The target is a DUF2281 domain-containing protein from Dyella.

Target sequence: MDQDALYTKAVRLREILNDLSPSSEAAQTLLAAIGPLLERAISREVSAPLERHMPGGHMVWVEESLRDFPELEEAYAQFQNEILGGR

Starting nanobody binder, numbered sequentially like the target: QVQLVESGGGLVQAGGSLRLSCAASGRTSSIDIMGWFRQAPGKERESVAAIDVDDGSAHYADSVKGRFTISRDNSKNTVYLQMNSLKPEDTAVYYCAARSRDNTYGVRSIDYWGQGTQVTVSS

Folding the sequences together gives this model.
Amino acid sequence: MDQDALYTKAVRLREILNDLSPSSEAAQTLLAAIGPLLERAISREVSAPLERHMPGGHMVWVEESLRDFPELEEAYAQFQNEILGGR
Amino acid sequence: QVQLVESGGGLVQAGGSLRLSCAASGRTSSIDIMGWFRQAPGKERESVAAIDVDDGSAHYADSVKGRFTISRDNSKNTVYLQMNSLKPEDTAVYYCAARSRDNTYGVRSIDYWGQGTQVTVSS
């Protein structure tokens, strides 16, 4: 897990979620679920890869309106891969 | 390998209830998400509900919110879909789905599918 890559990916994902939240309840819900983890990553407080799961993945599975935002889905995937240690 | 086996489908009157079960077997320790999808004849497969295996939180498609409940029995690697207030438009083949935490690509990727169970809601 690369701390600089994790920071960059967390900032990008937060930026996209913040941009979408005024017009998307789905984005607001996802931001609420993963926001605390994003802030930990941005503050460099994630010292090891997550062992269990990344929150919010099941929301992405079910929330069809998020399909309209491929940039969000890509940023989510990049952050997920980094914080799980590329597992 | 993980195998998913659905059960509990059938014919029910509108307004009725059914409970679907999905039993997971094999290398289930890597699974981080389980959920239900459905496909009506001539339509695209759509998501219904999903559950986070670790914390138990659930998310639902708008069309089923308030009527369907997904739950999990941690001791049995089994996921349930309680379907209440069923409508004819809920008629579909329902599929259990699971994702491995080892999957590093595709936020919507699904590693395992069940064979499906038919739910028919008559008016």
């Amino acid at each position: 897990m690369d701390q600089d890559a994790l920071y960059t990916k967390a900032v990008r994902l937060r930026e996209i979620l913040n941009d979408l939240s005024p017009s998307s309840e789905a984005a607001q819900t996802l931001l609420a679920a993963i926001g605390p983890l994003l802030e930990r990553a941005i503050s460099r407080e994630v010292s090891a890869p997550l062992e269990r799961h990344m929150p919010g993945g099941h929301m992405v599975w079910v929330e069809e309106s998020l399909r309209d935002f491929p940039e969000l889905e890509e940023a989510y995937a990049q952050f997920q891969n980094e914080i799980l240690g590329g597992r | 390998q993980v195998q998913l086996v659905e059960s509990g489908g059938g014919l029910v009157q509108a307004g009725g209830s059914l409970r679907l079960s999905c039993a997971a077997s094999g290398r289930t320790s890597s699974i981080d998400i389980m959920g239900w999808f459905r496909q009506a004849p001539g339509k695209e497969r759509e998501s219904v509900a999903a559950i986070d295996v670790d914390d138990g939180s659930a998310h639902y498609a708008d069309s089923v919110k308030g009527r369907f409940t997904i739950s999990r029995d941690n001791s049995k690697n089994t996921v349930y879909l309680q379907m209440n207030s069923l409508k004819p438009e809920d008629t579909a083949v329902y599929y259990c789905a699971a994702r491995s935490r080892d999957n590093t690509y595709g936020v919507r990727s699904i590693d395992y599918w069940g064979q499906g169970t038919q739910v028919t809601v008559s008016s």

Nothing here was measured: all structures and binding effects are computational predictions.

Do the swaps H59W and V107K impair binding to the target? The binder's H59, in CDR2, touches target M59 and V62 and hydrogen-bonds to E63. Its V107, in CDR3, rests against target V60, E73, Y76 and A77.

Prediction: Yes, binding is impaired, and the mutant has no reliable pose. Tryptophan may be too bulky, or lysine's charge may suit a largely nonpolar patch poorly. The starting design remains the current lead.

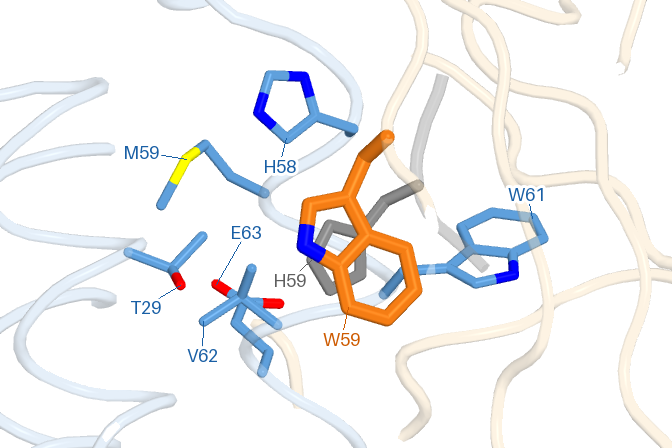
H59W near target M59, V62 and E63, with the old side chain gray, the new one orange and target residues blue. Each close-up shows one of several predicted models, with close polar atoms joined by dashes; only those that persist from model to model count as bonds in the text.

Do R99L, T104E and S109L in CDR3 cost us anything in binding? R99 lies against target W61, S109 grazes it, and T104 touches target R87.

Prediction: No cost; binding holds about level. L99 still meets W61, suggesting that this contact needs no charge, while E104 and L109 find no lasting partner. The swaps are not carried forward.

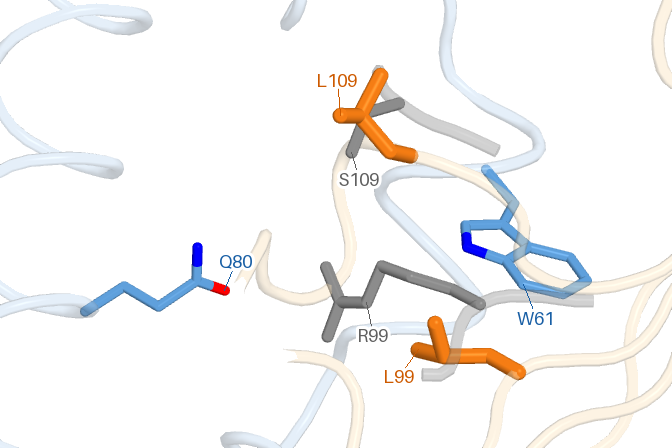
R99L and S109L with target W61 and Q80.

Should the D54E, D102R and R108K mutant be considered a gain-of-binding variant? In CDR2, D54 touches target R52 and hydrogen-bonds to H53. In CDR3, D102 brushes target R87, while R108 hydrogen-bonds to the target backbone at V60 and E63 and forms a salt bridge with E73, close to the like-charged R67.

Prediction: No, binding is roughly neutral. E54 trades H53 for a salt bridge with target R52, and R102 has no steady partner. K108 keeps both charge interactions but loses the backbone bonds. Gains and losses may cancel, and the current lead stays.

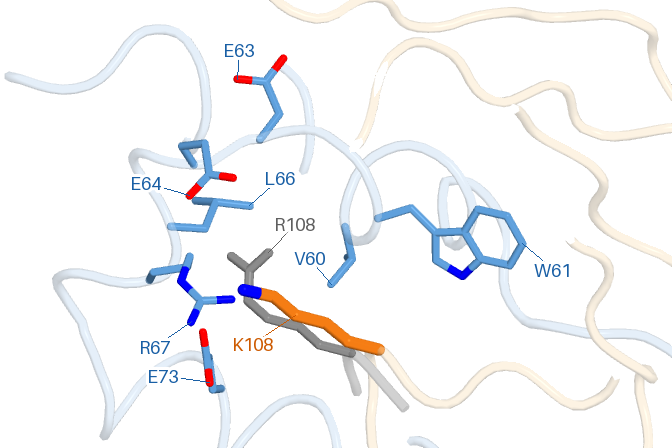
R108K with target V60, E63, R67 and E73.

Do D52I and D54I in CDR2 favour binding or disfavour it? D52 sits against target H58, and D54 against target R52 and H53.

Prediction: Neither, it seems. I52 touches target H53 and H58, I54 only skims H53, and the binder's S57 loses its hydrogen bonds to H58. Nonpolar contact may offset the lost polar bonds. Neither swap is kept.

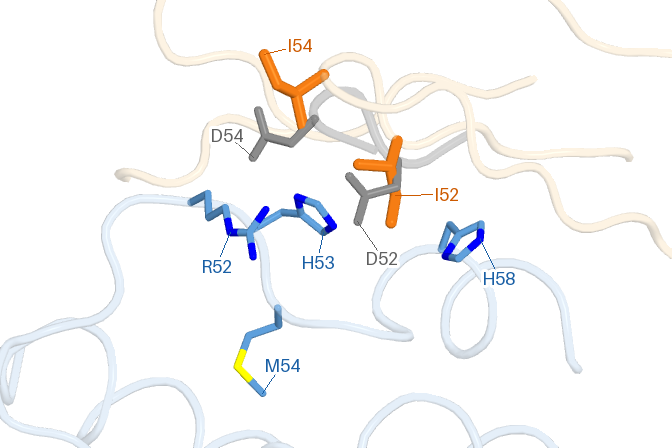
D52I and D54I with target R52, H53 and H58.

What consequence do D55E and R108H have for binding? D55, in CDR2, hardly reaches target H53, while R108 sits by target V60, between attraction to E73 and repulsion from R67.

Prediction: Essentially none; binding is unchanged. E55 makes no steady contact. H108 still touches target V60 and R67 but sheds both the salt bridge and the repulsion, so a positive charge here may bring little net benefit. The current lead stands.

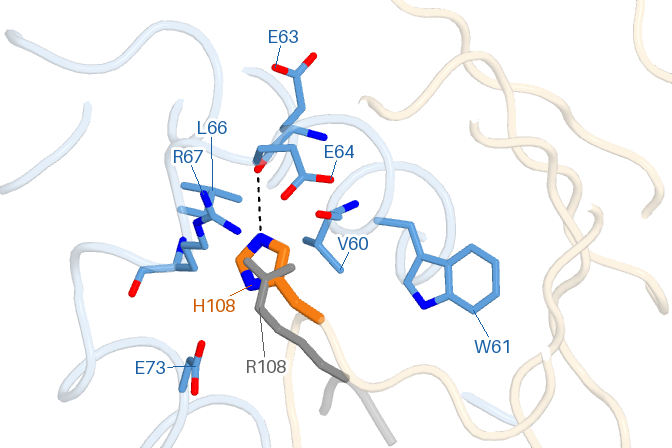
R108H with target V60, R67 and E73.

Do I33W and A50N impair binding? I33, in CDR1, nestles against target G57, H58 and W61, and A50, in CDR2, also meets H58.

Prediction: Yes, binding is impaired, and the model settles on no clear pose. Both swaps enlarge side chains beside target H58, so crowding is plausible. They are dropped.

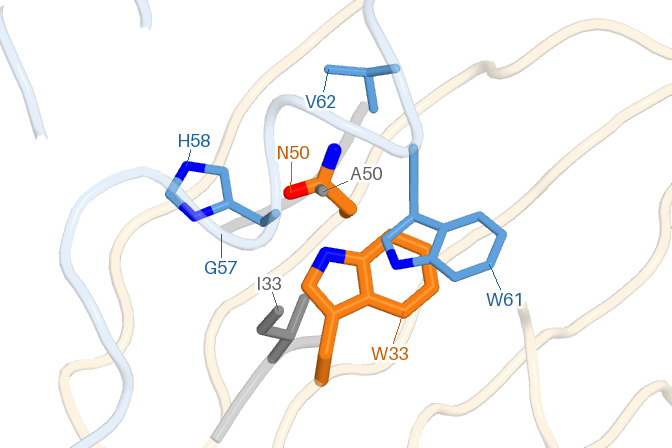
I33W and A50N with target G57, H58 and W61.

Do I33L and V107F cost us anything in binding? I33 covers target G57, H58 and W61, and V107 lies on the patch around target V60 and Y76.

Prediction: No, the mutant gains binding. L33 keeps the same partners. F107 retains target V60, E73 and Y76, reaches L66 and L72, and bonds to E73 through its backbone. The ring probably fills this hydrophobic patch better, although neither swap is tested alone. This mutant becomes the current lead.

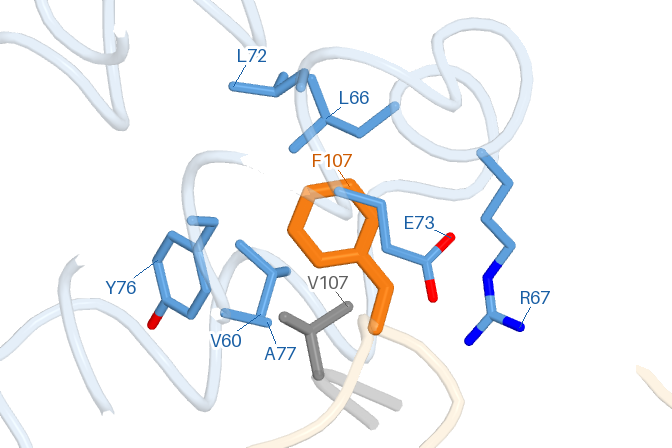
V107F with target V60, L66, L72, E73 and Y76.

Should the CDR1 mutant carrying D32S and L33T be considered a gain-of-binding variant? D32 hydrogen-bonds to target H53, and L33 touches target G57, H58 and W61.

Prediction: No, it loses binding and cannot be placed with confidence. Threonine is smaller and more polar than leucine and may cover W61 poorly, though serine could also loosen the contact with H53. The current lead is retained.

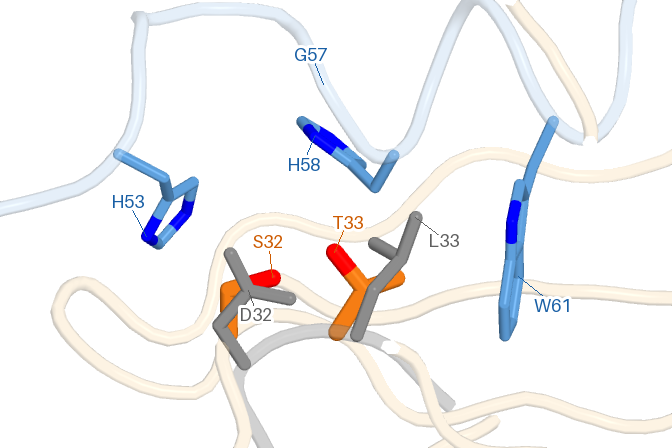
L33T and D32S with target H53, G57, H58 and W61.

Do D32N, G35W and H59F favour binding or disfavour it? D32 bonds to target H53, and G35, in CDR1, sits at the edge of target W61. H59 touches target H58, M59 and V62 and bonds to E63.

Prediction: They strongly disfavour it, leaving no trustworthy pose. Tryptophan may not fit where glycine sat, and phenylalanine cannot supply histidine's hydrogen bond, but the effects cannot be separated. All are discarded.

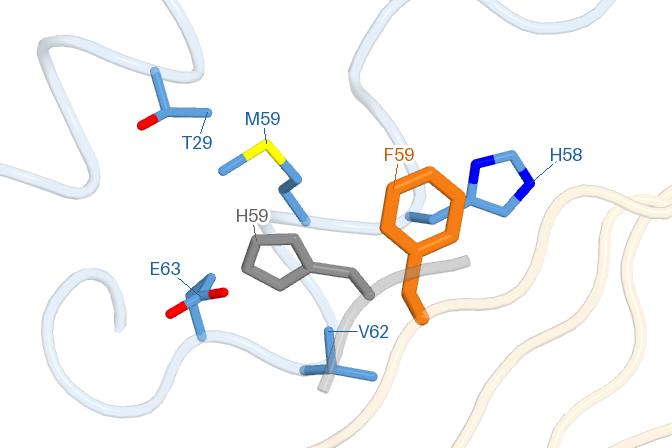
H59F with target H58, M59, V62 and E63.

What consequence do R101I and I110P in CDR3 have for binding? In the current lead, R101 bonds through its backbone to target H53, and I110 leans on target W61.

Prediction: Binding becomes much stronger. I101 lies against target R52, P110 keeps the W61 contact, and the backbones of binder S29 and I31 now hydrogen-bond to R52. Removing a positive charge near that arginine may let CDR1 close in, while proline may stiffen CDR3. Both swaps enter the current lead.

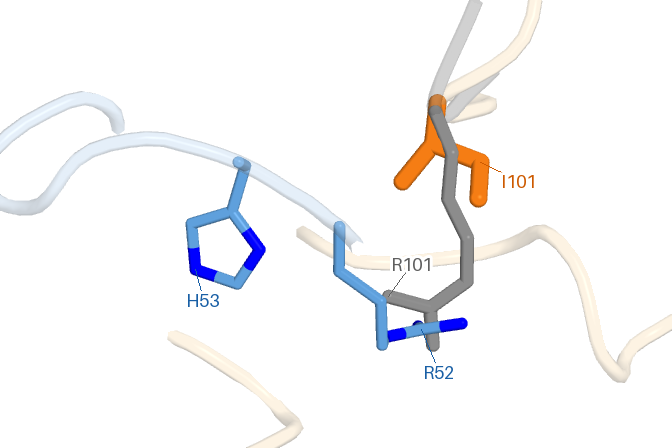
R101I with target R52 and H53.

Do Y105V and G106E in CDR3 impair binding? Y105 touches target A77, and the backbone of G106 hydrogen-bonds to target Q80.

Prediction: Yes, binding is severely impaired. Neither new residue holds a contact, and binder F107 loses its backbone bond to target R67. The loop may need glycine's flexibility to seat F107, though the smaller residue at 105 could contribute. The swaps are set aside.

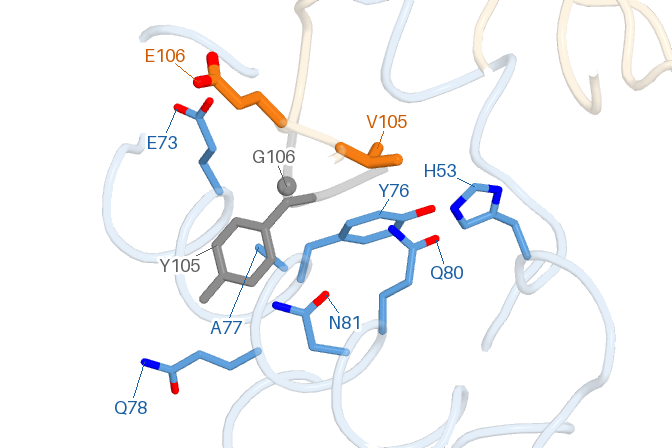
Y105V and G106E with target Y76, A77 and Q80.

Do S57T and G106Y cost us anything in binding? S57, in CDR2, rests on target H58, and G106 makes the backbone bond to target Q80.

Prediction: Yes, some binding is lost. T57 gains a hydrogen bond to H58, but Y106 only grazes Q80, and binder F107 loses its backbone bond to target E73. A side chain at 106 again seems to disturb its neighbour. The current lead is unchanged.

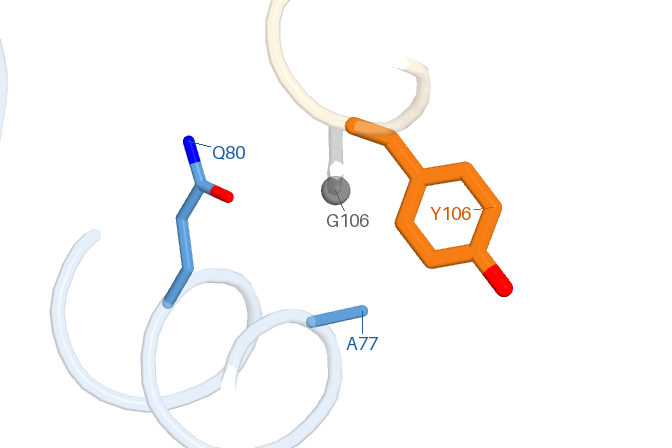
G106Y with target A77 and Q80, the old binder overlaid on the new pose.

Should the I31G, D54G and F107Y mutant be considered a gain-of-binding variant? The backbone of I31, in CDR1, bonds to target R52, while D54 forms a salt bridge with R52 and bonds to H53. F107 spans target V60, L66, R67, L72, E73 and Y76.

Prediction: No, it loses a great deal of binding. G31 bonds to the target's H53 backbone instead, G54 loses hold, and Y107 keeps only V60, E73 and Y76. Tyrosine's hydroxyl may be unwelcome near the target leucines, and the network around R52 also suffers. None is adopted.

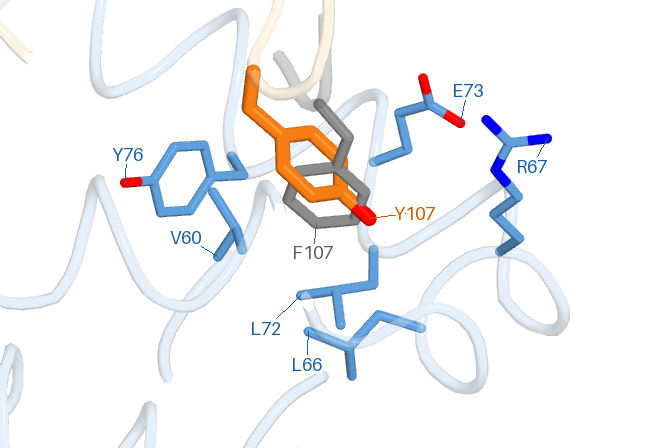
F107Y with target V60, L66, L72, E73 and Y76.

Do S57N and G106M favour binding or disfavour it? S57 contacts target H58, and G106 bonds to target Q80.

Prediction: They disfavour it sharply. N57 scarcely meets H58. M106 reaches target V60 and Y76, but binder F107 loses L72 and its backbone bond to E73. Methionine may be competing for the phenylalanine's patch. The current lead holds.

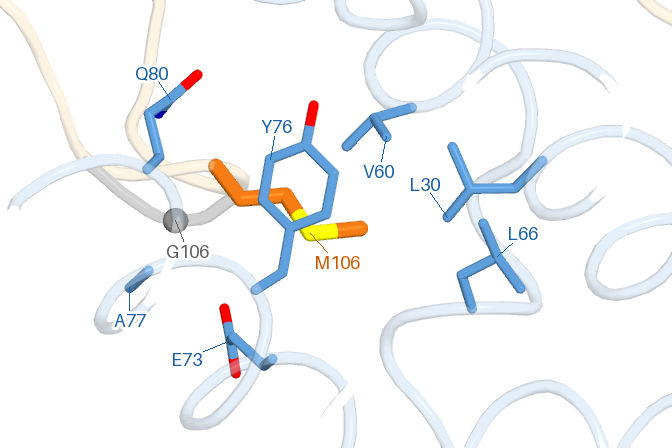
G106M with target V60, E73, Y76 and Q80.

What consequence do G35F and A50Y have for binding? G35 borders target W61, and A50 fits against target H58 and W61.

Prediction: Binding becomes much weaker, and no convincing pose emerges. These small residues probably leave room for W61, which added rings would take away. Both swaps are dropped.

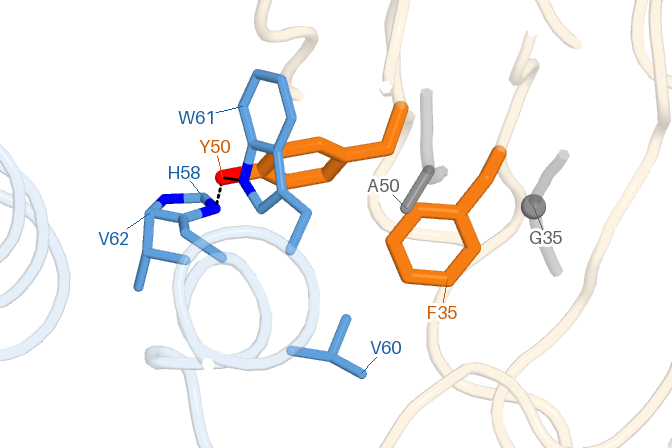
A50Y and G35F with target H58, W61 and V62.

Do D32Y, Y105F and R108E impair binding? D32 touches target H53 and Y105 touches target A77. In the current lead, R108 only brushes target W61 and R67.

Prediction: No, they improve binding. Y32 stays on H53, and F105 has no steady contact. E108 lies against target G57, V60 and Y76, hydrogen-bonds to Y76 and Q80, and bonds through its backbone to W61. These contacts make glutamate the likeliest contributor, though no mutant isolates it. All three join the current lead.

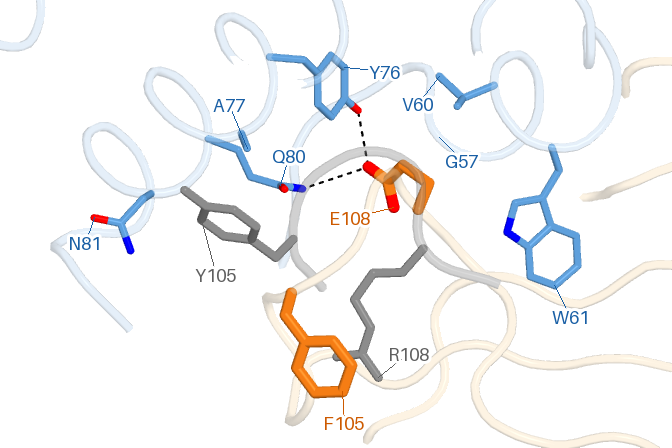
R108E and Y105F with target G57, V60, W61, Y76 and Q80.

Do G35M, R99K and I101G cost us anything in binding? G35 and R99 lie at the fringe of target W61, and I101 rests against target R52.

Prediction: Yes, much binding is lost. M35 and K99 now touch W61, but binder F37 and A50 lose it, and G101 no longer holds R52. The new contacts may simply displace better ones. The current lead stays.

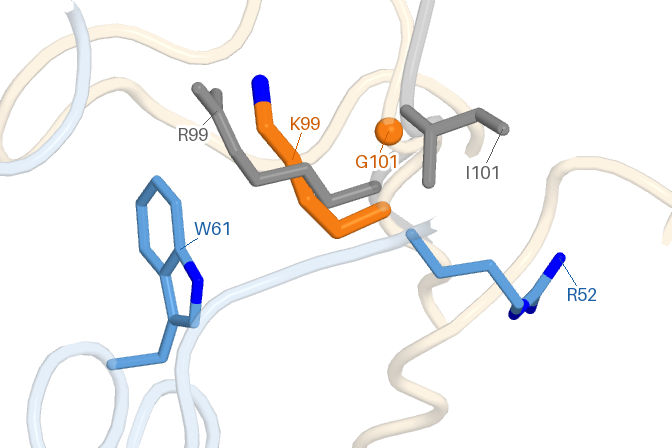
I101G and R99K with target R52 and W61.

Should the A50G and P110G mutant be considered a gain-of-binding variant? A50 touches target H58 and W61, and P110 also touches W61.

Prediction: No, it loses binding. G50 only skims target H58 and V62, and G110 has no lasting contact. The pose shifts, and binder S29 and I31 lose their bonds to target R52. Stripping these side chains probably leaves W61 poorly supported. Neither swap is kept.

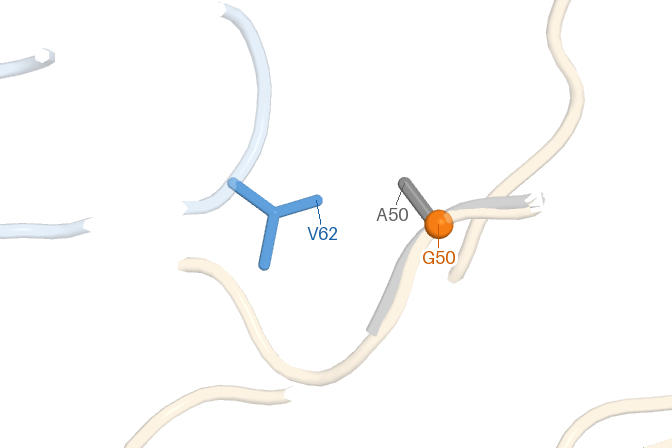
A50G with target V62, the old binder overlaid on the new pose.

The best design overall carries D32Y, I33L, R101I, Y105F, V107F, R108E and I110P. It has a confidently modelled interface and is predicted to bind far better than the start.

Final sequence: QVQLVESGGGLVQAGGSLRLSCAASGRTSSIYLMGWFRQAPGKERESVAAIDVDDGSAHYADSVKGRFTISRDNSKNTVYLQMNSLKPEDTAVYYCAARSIDNTFGFESPDYWGQGTQVTVSS

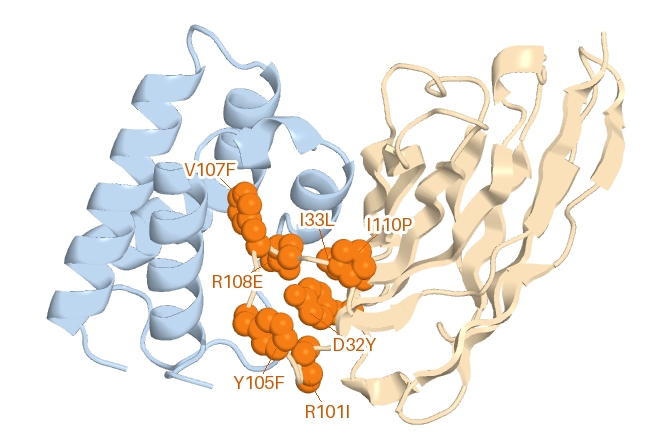
The whole final complex, with the target pale blue, the binder pale orange and side chains that differ from the start as orange spheres.

What does this target want from a binder? The predictions favour a snug nonpolar cradle for target W61 and neighbouring H58, built from binder L33, F37, A50, A97 and P110, with glycine at 35. They favour phenylalanine at 107 for the patch around target V60, L66, L72 and Y76, flanked by glycine at 106 and by a glutamate at 108 that bonds to target Y76 and Q80.

Around that core, they favour nonpolar I101, acidic D54 and the CDR1 backbone at target R52, with binder H59 and framework S47 hydrogen-bonding to target E63 and E64 respectively.

Since the swaps come in groups, the cautions are inferences too. The predictions argue against bulk at binder positions 35 and 50, any side chain at 106, tryptophan or threonine at 33, lysine or tyrosine at 107, tryptophan or phenylalanine at 59, and trimming the contacts at 50, 101 or 110 down to glycine.